Side-chain substitutions in a minibinder against an XRE family transcriptional regulator

The target is an XRE family transcriptional regulator from Bacilli.

Target sequence: MDELRSISELRESYCLSQKELAEILGISSKTLWNYEQDSSNIPNAVLSKIMIVFEVKYDQIFLGKKYEKNVLKRQIIFDRAAQLKNSAHDETCATSA

Starting minibinder: SSELARYLRRLLKRFGRYIEEQAAEAKRSGSPEAKREVARLRRVYERLQEELREEEEAEAAQQ

A model of the two together, with the target as the first chain:
């Protein structure tokens, strides 16, 4: 699974404040803040604007609760660490031989 | 984990509805680009379904 970006990560990558992005999306800053905490139920009309503004596709956006993204980020690192251990183990065995 | 499986179930449900909406729009417009995007999205959906099955099997093995 490629790296997904949350709405807040997309906004921050373009150095936008919540107020600025909210104005672009046609929603209140409070509404944007709520979607940044939990994007599970973001309306498709708003999501379509996000896809256009940030030039991203549906499957490149993380849609969920903030803590769920943290769980996924941890899983990615542990999977990479497991693969690194396997590669280092194999290389170590070859070197010892 | 049960948390990842729960997330994937919810994601697939929402993603499935989005894909159906995009498929209907592509049919109405006749746009080849829209039809190709729907096909791509369906392949992503299938990959996520496989990830969910793997996660559910891992959970069952821990029973």
């Amino acid at each position: 699974m490629d790296e997904l970006r949350s709405i807040s990560e997309l906004r921050e990558s373009y150095c936008l404040s919540q107020k600025e992005l909210a104005e672009i999306l046609g929603i209140s800053s409070k509404t944007l803040w709520n979607y940044e905490q939990d994007s599970s139920n973001i309306p498709n009309a708003v999501l379509s604007k996000i896809m256009i503004v940030f030039e991203v596709k549906y499957d490149q956006i993380f849609l969920g609760k903030k803590y769920e993204k943290n769980v996924l980020k941890r899983q990615i690192i542990f999977d990479r660490a497991a693969q690194l251990k396997n590669s280092a183990h194999d290389e170590t065995c070859a070197t010892s031989a | 984990s049960s948390e990842l499986a729960r997330y994937l179930r919810r994601l697939l449900k929402r993603f499935g509805r989005y894909i159906e909406e995009q498929a209907a729009e592509a049919k109405r417009s006749g746009s080849p680009e829209a039809k190709r995007e729907v096909a791509r999205l369906r392949r992503v959906y299938e990959r996520l379904q496989e990830e969910l099955r793997e996660e559910e099997e891992a959970e069952a093995a821990q029973q």

Every structure and binding outcome here is a prediction from a modeled interface, not a measurement.

What happens when R14I puts isoleucine in the binder's first helix? Predicted affinity decreases sharply, and the starting design stays. The arginine hydrogen bonds to the target's Y58 and the backbone of its S40 and I42, while resting against its I42 and L63. An isoleucine side chain cannot form such bonds, but the variant has no reliably modeled position on the target, so its contacts are unknown.

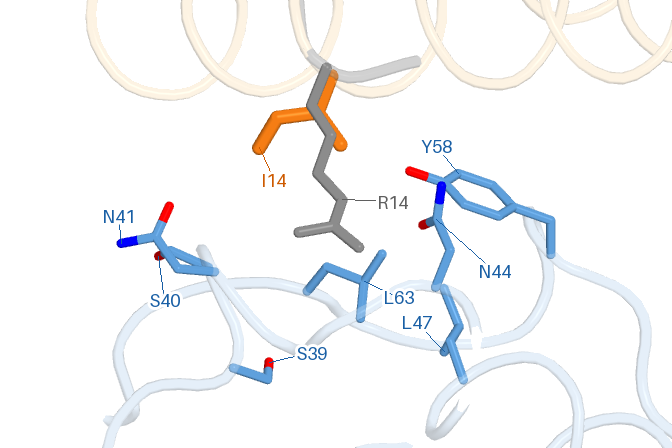
R14I is overlaid on the earlier design's pose, with the old side chain gray, the new one orange and target residues, including S40, Y58 and L63, blue. Here and below, any dashes link polar atoms that lie close in one sampled model; a bond that most other predictions lack is treated as absent in the text.

How does the binder fare with both L4R and L11Y in its first helix? Predicted affinity increases greatly, and this becomes the best design so far. Binder L4 only grazes the target's L72, whereas R4 lies against its L72 and Q75. Binder L11 has no lasting contact, but Y11 reaches the target's M1, as the binder's L48 now does too. A salt bridge from binder E37 to target K57 is lost. Broader packing probably outweighs that loss, though neither substitution can be credited alone.

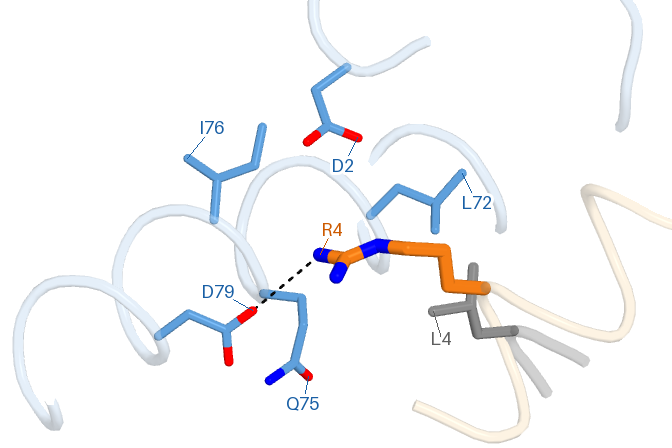
L4R is shown with target residues including D2, L72 and Q75.

What does Y18D, farther along the first helix, do? Predicted affinity is about unchanged, and the substitution is not kept. The tyrosine packs against the target's M51 and Y58. Aspartate leaves M51, still touches Y58, and hydrogen bonds to target N44 and Y58. These new bonds may make up for the lost contacts, which include binder R14's bond to target Y58 and binder E37's packing against target K57.

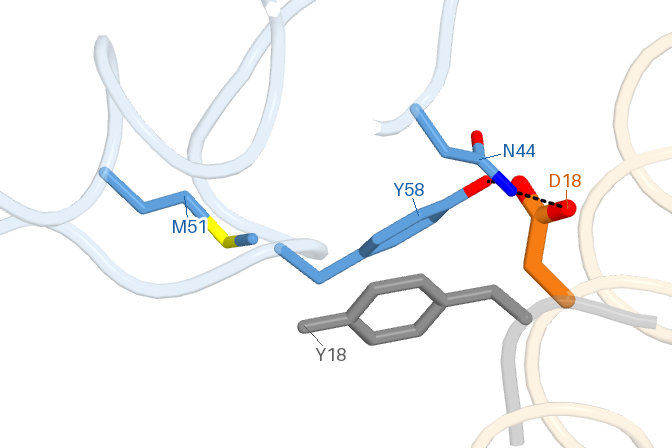
Y18D is shown beside target residues N44, M51 and Y58.

What follows from exchanging one ring for another with Y7H? There is a large decrease in predicted affinity, so tyrosine stays. From the first helix, Y7 nestles among the target's M1, F62, L63 and L72 and hydrogen bonds to the L63 backbone. Histidine retains only F62. Binder R4 also loses target L72, and binder L48 loses target M1. The smaller, more polar ring seems a poor match for this hydrophobic patch.

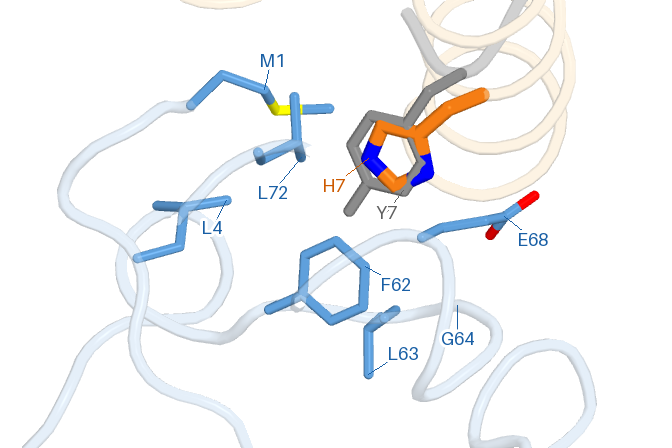
Y7H is shown among target residues including M1, F62, L63 and L72.

And if R4K and Y18F are made in one step? Predicted affinity holds roughly steady, and neither is carried forward. Lysine keeps the arginine's contact with the target's L72 but not its Q75. Phenylalanine covers the target's M51 and Y58 just as tyrosine does. This suggests that the tyrosine hydroxyl contributes little, although the paired substitutions could mask each other.

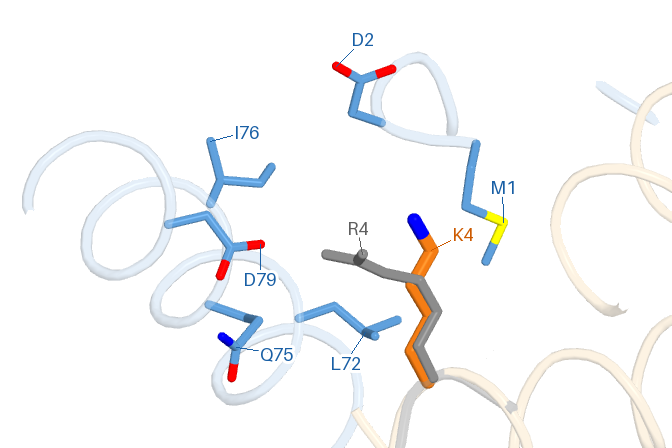
R4K is shown with target residues including D2, L72 and Q75.

What comes of placing an aromatic ring in the first helix with R14F? Predicted affinity stays about level, and arginine is retained. Its hydrogen bonds to the target's S40, I42, N44 and Y58 disappear, and phenylalanine instead lies against target S40 and N41. Binder R10 gains contact with target S40, and binder Y11 with target Y58. New packing may therefore be able to stand in for the arginine's polar network.

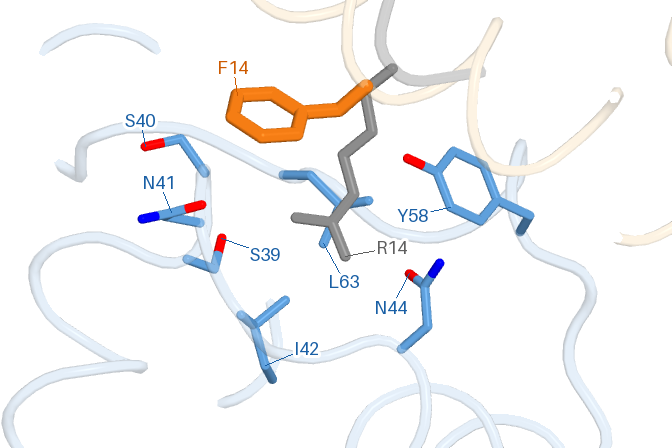
R14F is shown near target residues including S40, N41, I42 and Y58.

How does the design respond to Y7M? Predicted affinity shows no clear change, leaving the best design so far as it is. Methionine touches the target's E68 and L72, giving up the tyrosine's contacts with its M1, F62 and L63. Meanwhile binder Y11 gains packing against target L4 and hydrogen bonds to the backbone of target Y58 and I61. A flexible hydrophobic chain, helped by this neighbor, may compensate in a way that histidine does not.

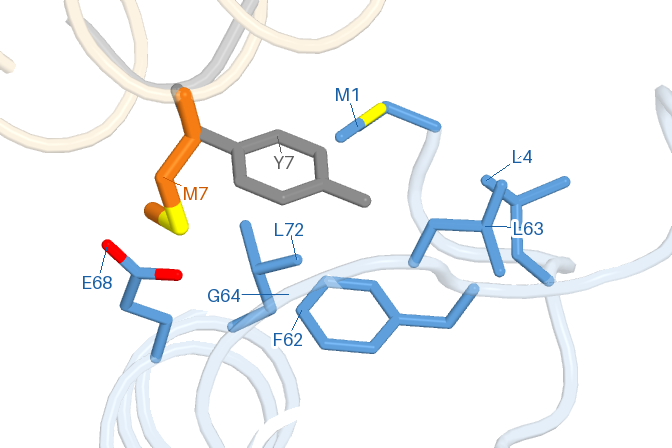
Y7M is shown with target residues including F62, L63, E68 and L72.

What is the effect of glutamine, introduced by Y18Q? Predicted affinity decreases steeply, and the substitution is dropped. Glutamine keeps the tyrosine's contact with the target's Y58 but loses its M51. Binder R14 no longer bonds to target Y58, though binder Y11 gains a bond to that residue's backbone. Unlike aspartate, glutamine adds no hydrogen bonds of its own to the target, which may be why these polar residues fare so differently.

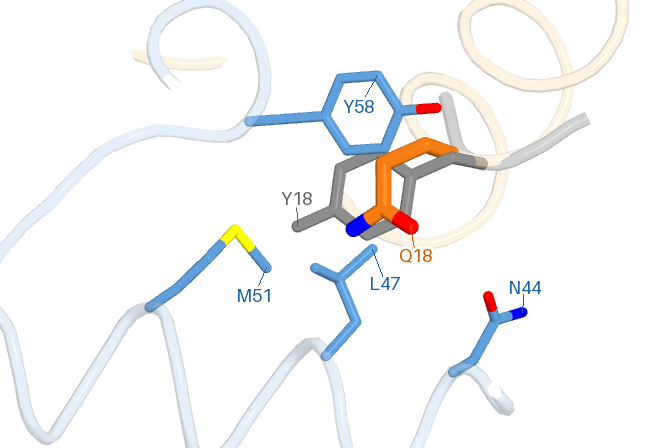
Y18Q is shown with target residues N44, L47, M51 and Y58.

What about S1W, in the loop at the binder's N terminus? Predicted affinity decreases, and serine stays. Neither serine nor tryptophan makes a persistent contact with the target, so the contacts do not explain this result.

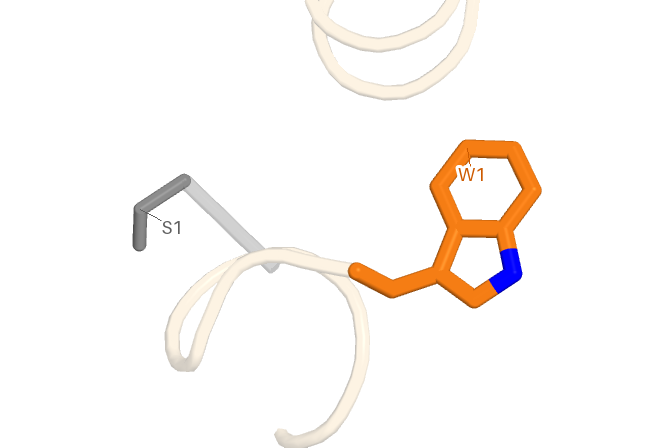
S1W is shown with the old binder overlaid on the new pose and no target residue near enough to draw.

What does E37W do in the binder's second helix? It brings a large decrease in predicted affinity and is set aside. The glutamate rests against the target's K57, an acidic side chain beside a basic one. Tryptophan removes the charge and adds considerable bulk. Either could matter, but the modeled complex is too uncertain to tell.

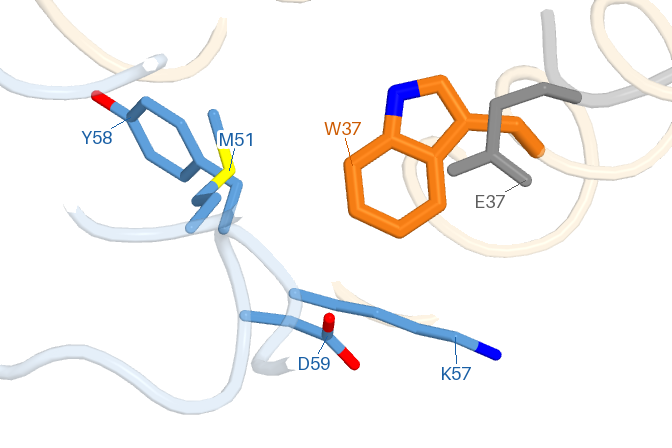
E37W is shown with target residues M51, K57, Y58 and D59.

How does R40Y, one turn along that helix, turn out? Predicted affinity decreases markedly, so arginine remains. Its salt bridge with the target's D59 gives way to a tyrosine hydrogen bond to D59 and packing against target K57. Binder E37 trades packing against that lysine for a salt bridge, and binder Y11 gains contacts with target Y58. Apparently none of this replaces the charge pair at D59.

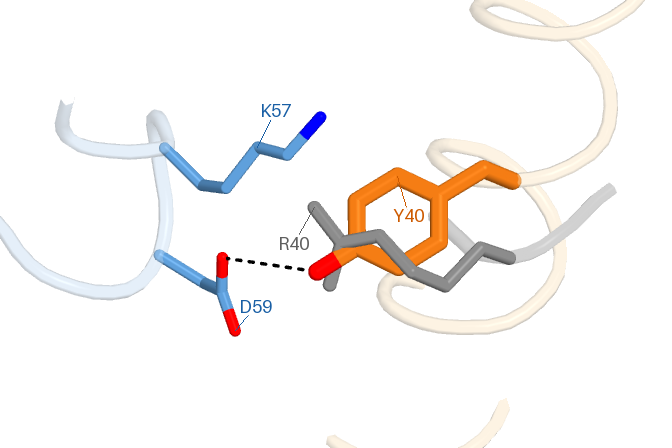
R40Y is shown beside target residues K57 and D59.

What if Y18L replaces the ring with a branched hydrophobic chain? The decrease in predicted affinity is large, and tyrosine is kept. Leucine touches the target's Y58 but, unlike tyrosine, misses its M51. Target Y58 also loses its bond from binder R14, while gaining packing and a backbone bond from binder Y11. Hydrophobic character alone seems insufficient here without the reach of a ring.

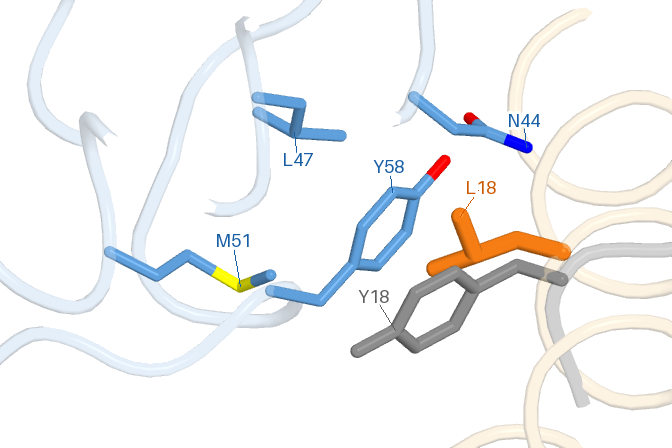
Y18L is shown with target residues N44, L47, M51 and Y58.

Where does E3L, near the start of the first helix, lead? Predicted affinity increases, and L3 joins R4 and Y11 in the best design so far. Glutamate contacts only the target's V71, whereas leucine lies against both its V71 and E68. A nonpolar side chain plausibly suits the valine better, and removing a negative charge near E68 may also help.

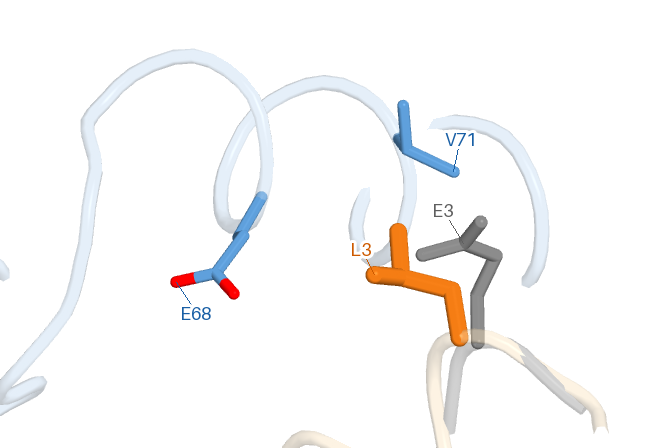
E3L is shown beside target residues E68 and V71.

What results from combining R40H and E51S in the second helix? Predicted affinity decreases greatly, and both are discarded. Histidine only brushes the target's K57 and D59, so the arginine's salt bridge to D59 is gone, although binder E37 gains one with K57. Serine loses the glutamate's faint contact with the target's M1. The missing D59 bridge is a likely cause, but this step does not separate the two substitutions.

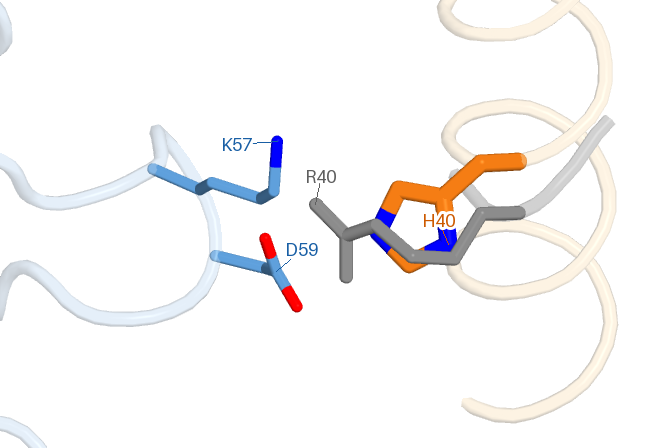
R40H is shown with target residues K57 and D59.

How does a flexible side chain fare in Y18M? Predicted affinity decreases sharply, and the substitution is not adopted. Of the tyrosine's target partners, methionine keeps Y58 and loses M51, and binder R14's bond to Y58 goes too. Binder Y11 gains contacts with target Y58 and I61, apparently without making up the difference. As with leucine and glutamine, the new side chain offers no hydrogen bond in exchange for the lost packing.

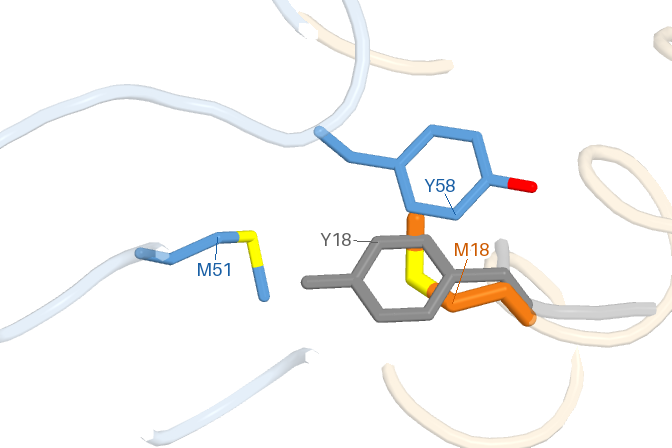
Y18M is shown beside target residues M51 and Y58.

What happens when R40K swaps one positive side chain for another? Predicted affinity decreases by a wide margin, so arginine stays. Where arginine pairs with the target's D59, lysine makes no stable target contact, though binder Y11 adds contacts with target L4, Y58 and I61. Charge alone seems not to be enough, and the bridge may depend on arginine's longer reach and broad guanidinium group.

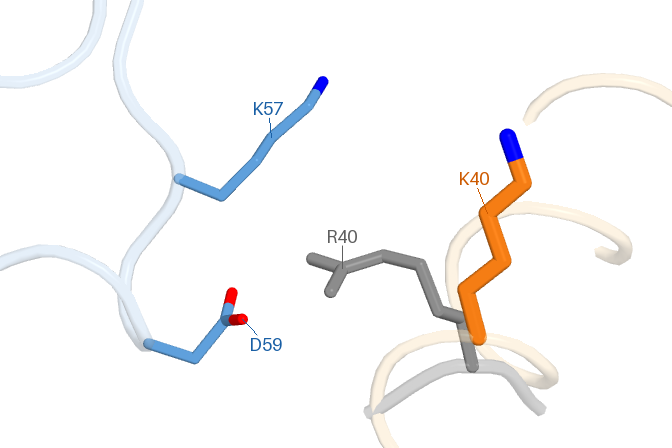
R40K is shown near target residues K57 and D59.

Back in the first helix, what does R10L change? Predicted affinity decreases, and the substitution is left behind. Arginine forms a salt bridge with the target's E68, while leucine finds no steady partner. Binder Y11 also loses its packing against target L63, and binder R14 against target I42. The bridge may both attract the target and help seat this stretch of helix.

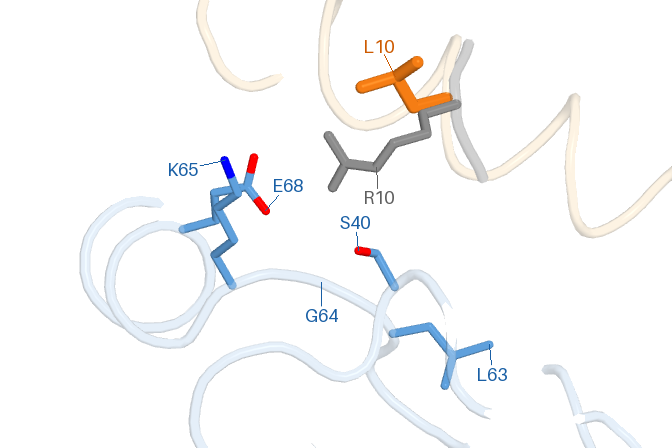
R10L is shown with target residues including S40, L63 and E68.

What do R14I and Y18I do together? They produce a large decrease in predicted affinity, and neither is kept. Binder I14 touches the target's S40 and L63 but makes none of the arginine's hydrogen bonds. Binder I18 meets target L47 and Y58 instead of M51 and Y58. Binder R10 and Y11 gain contacts, while binder L3, R4 and Y7 lose target E68, L72 and L63, respectively. The helix may sit differently, but the effect cannot be assigned to either isoleucine alone.

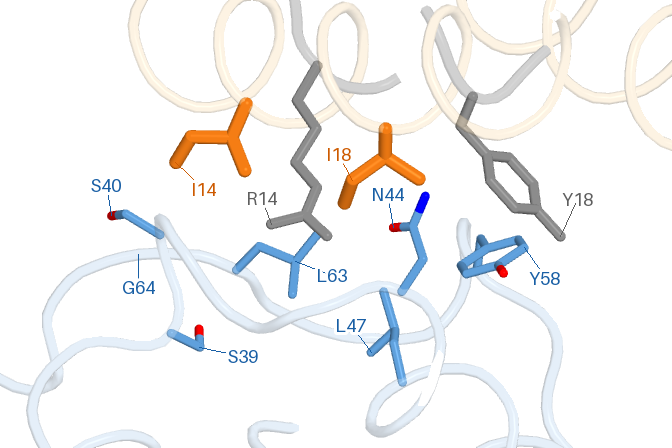
R14I and Y18I are shown with target residues including S40, L47, Y58 and L63.

What comes of shortening a second-helix side chain with V44A? Predicted affinity increases, making this the best design so far. Valine and alanine both rest against the target's D59, so the local partner is unchanged. Elsewhere, binder Y11 gains packing against target L4 and Y58 and a bond to the backbone of target I61. The smaller residue may let the binder settle closer, but the same Y11 gains accompany R40K, so they are not a full explanation.

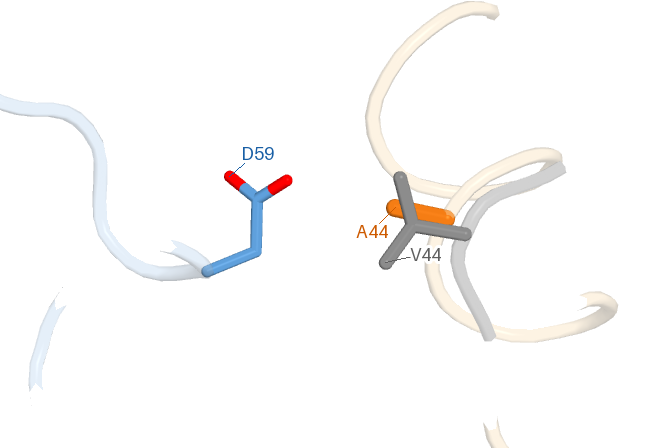
V44A is shown beside target residue D59.

Which design is best overall? It carries E3L, L4R, L11Y and V44A, with a confidently modeled interface and a large increase in predicted affinity over the start.

Final minibinder: SSLRARYLRRYLKRFGRYIEEQAAEAKRSGSPEAKREVARLRRAYERLQEELREEEEAEAAQQ

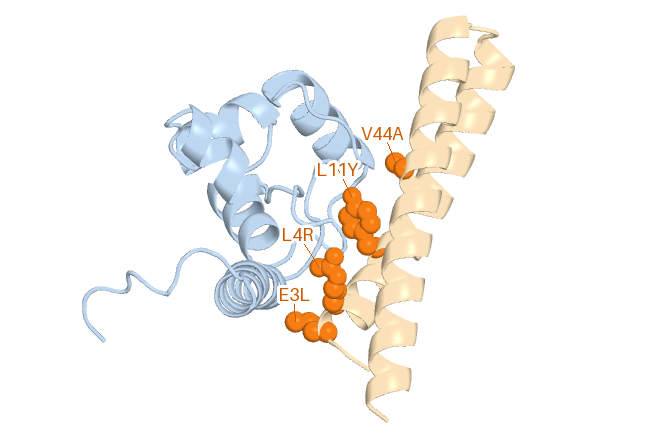
The final complex is shown with the target pale blue, the binder pale orange and the side chains that differ from the start as orange spheres.

What, then, does this target want from a binder? Early in the binder's first helix, the predictions favor leucine at position 3 against target E68 and V71, and tyrosine at 7 on the hydrophobic patch of target M1, F62, L63 and L72, with methionine tolerated. They favor binder R4 and Y11 as a pair. In the final model, R4 bridges to target D2, and Y11 packs against target L4, Y58 and L63 while bonding to the target's backbone.

Farther along, the predictions favor arginine at binder position 10 for target E68, and arginine or phenylalanine at 14 for the target loop around S40. Position 18 is suited by an aromatic ring spanning target M51 and Y58, although a hydrogen-bonding aspartate does about as well. On the second helix, they favor keeping E37 beside target K57 and R40 paired with target D59, with a small alanine at 44.

The binder substitutions that the predictions disfavor are histidine at 7, leucine at 10, isoleucine at 14, tryptophan at 1 or 37, and glutamine, leucine or methionine at 18. They also disfavor every tested design that replaces R40, even with lysine.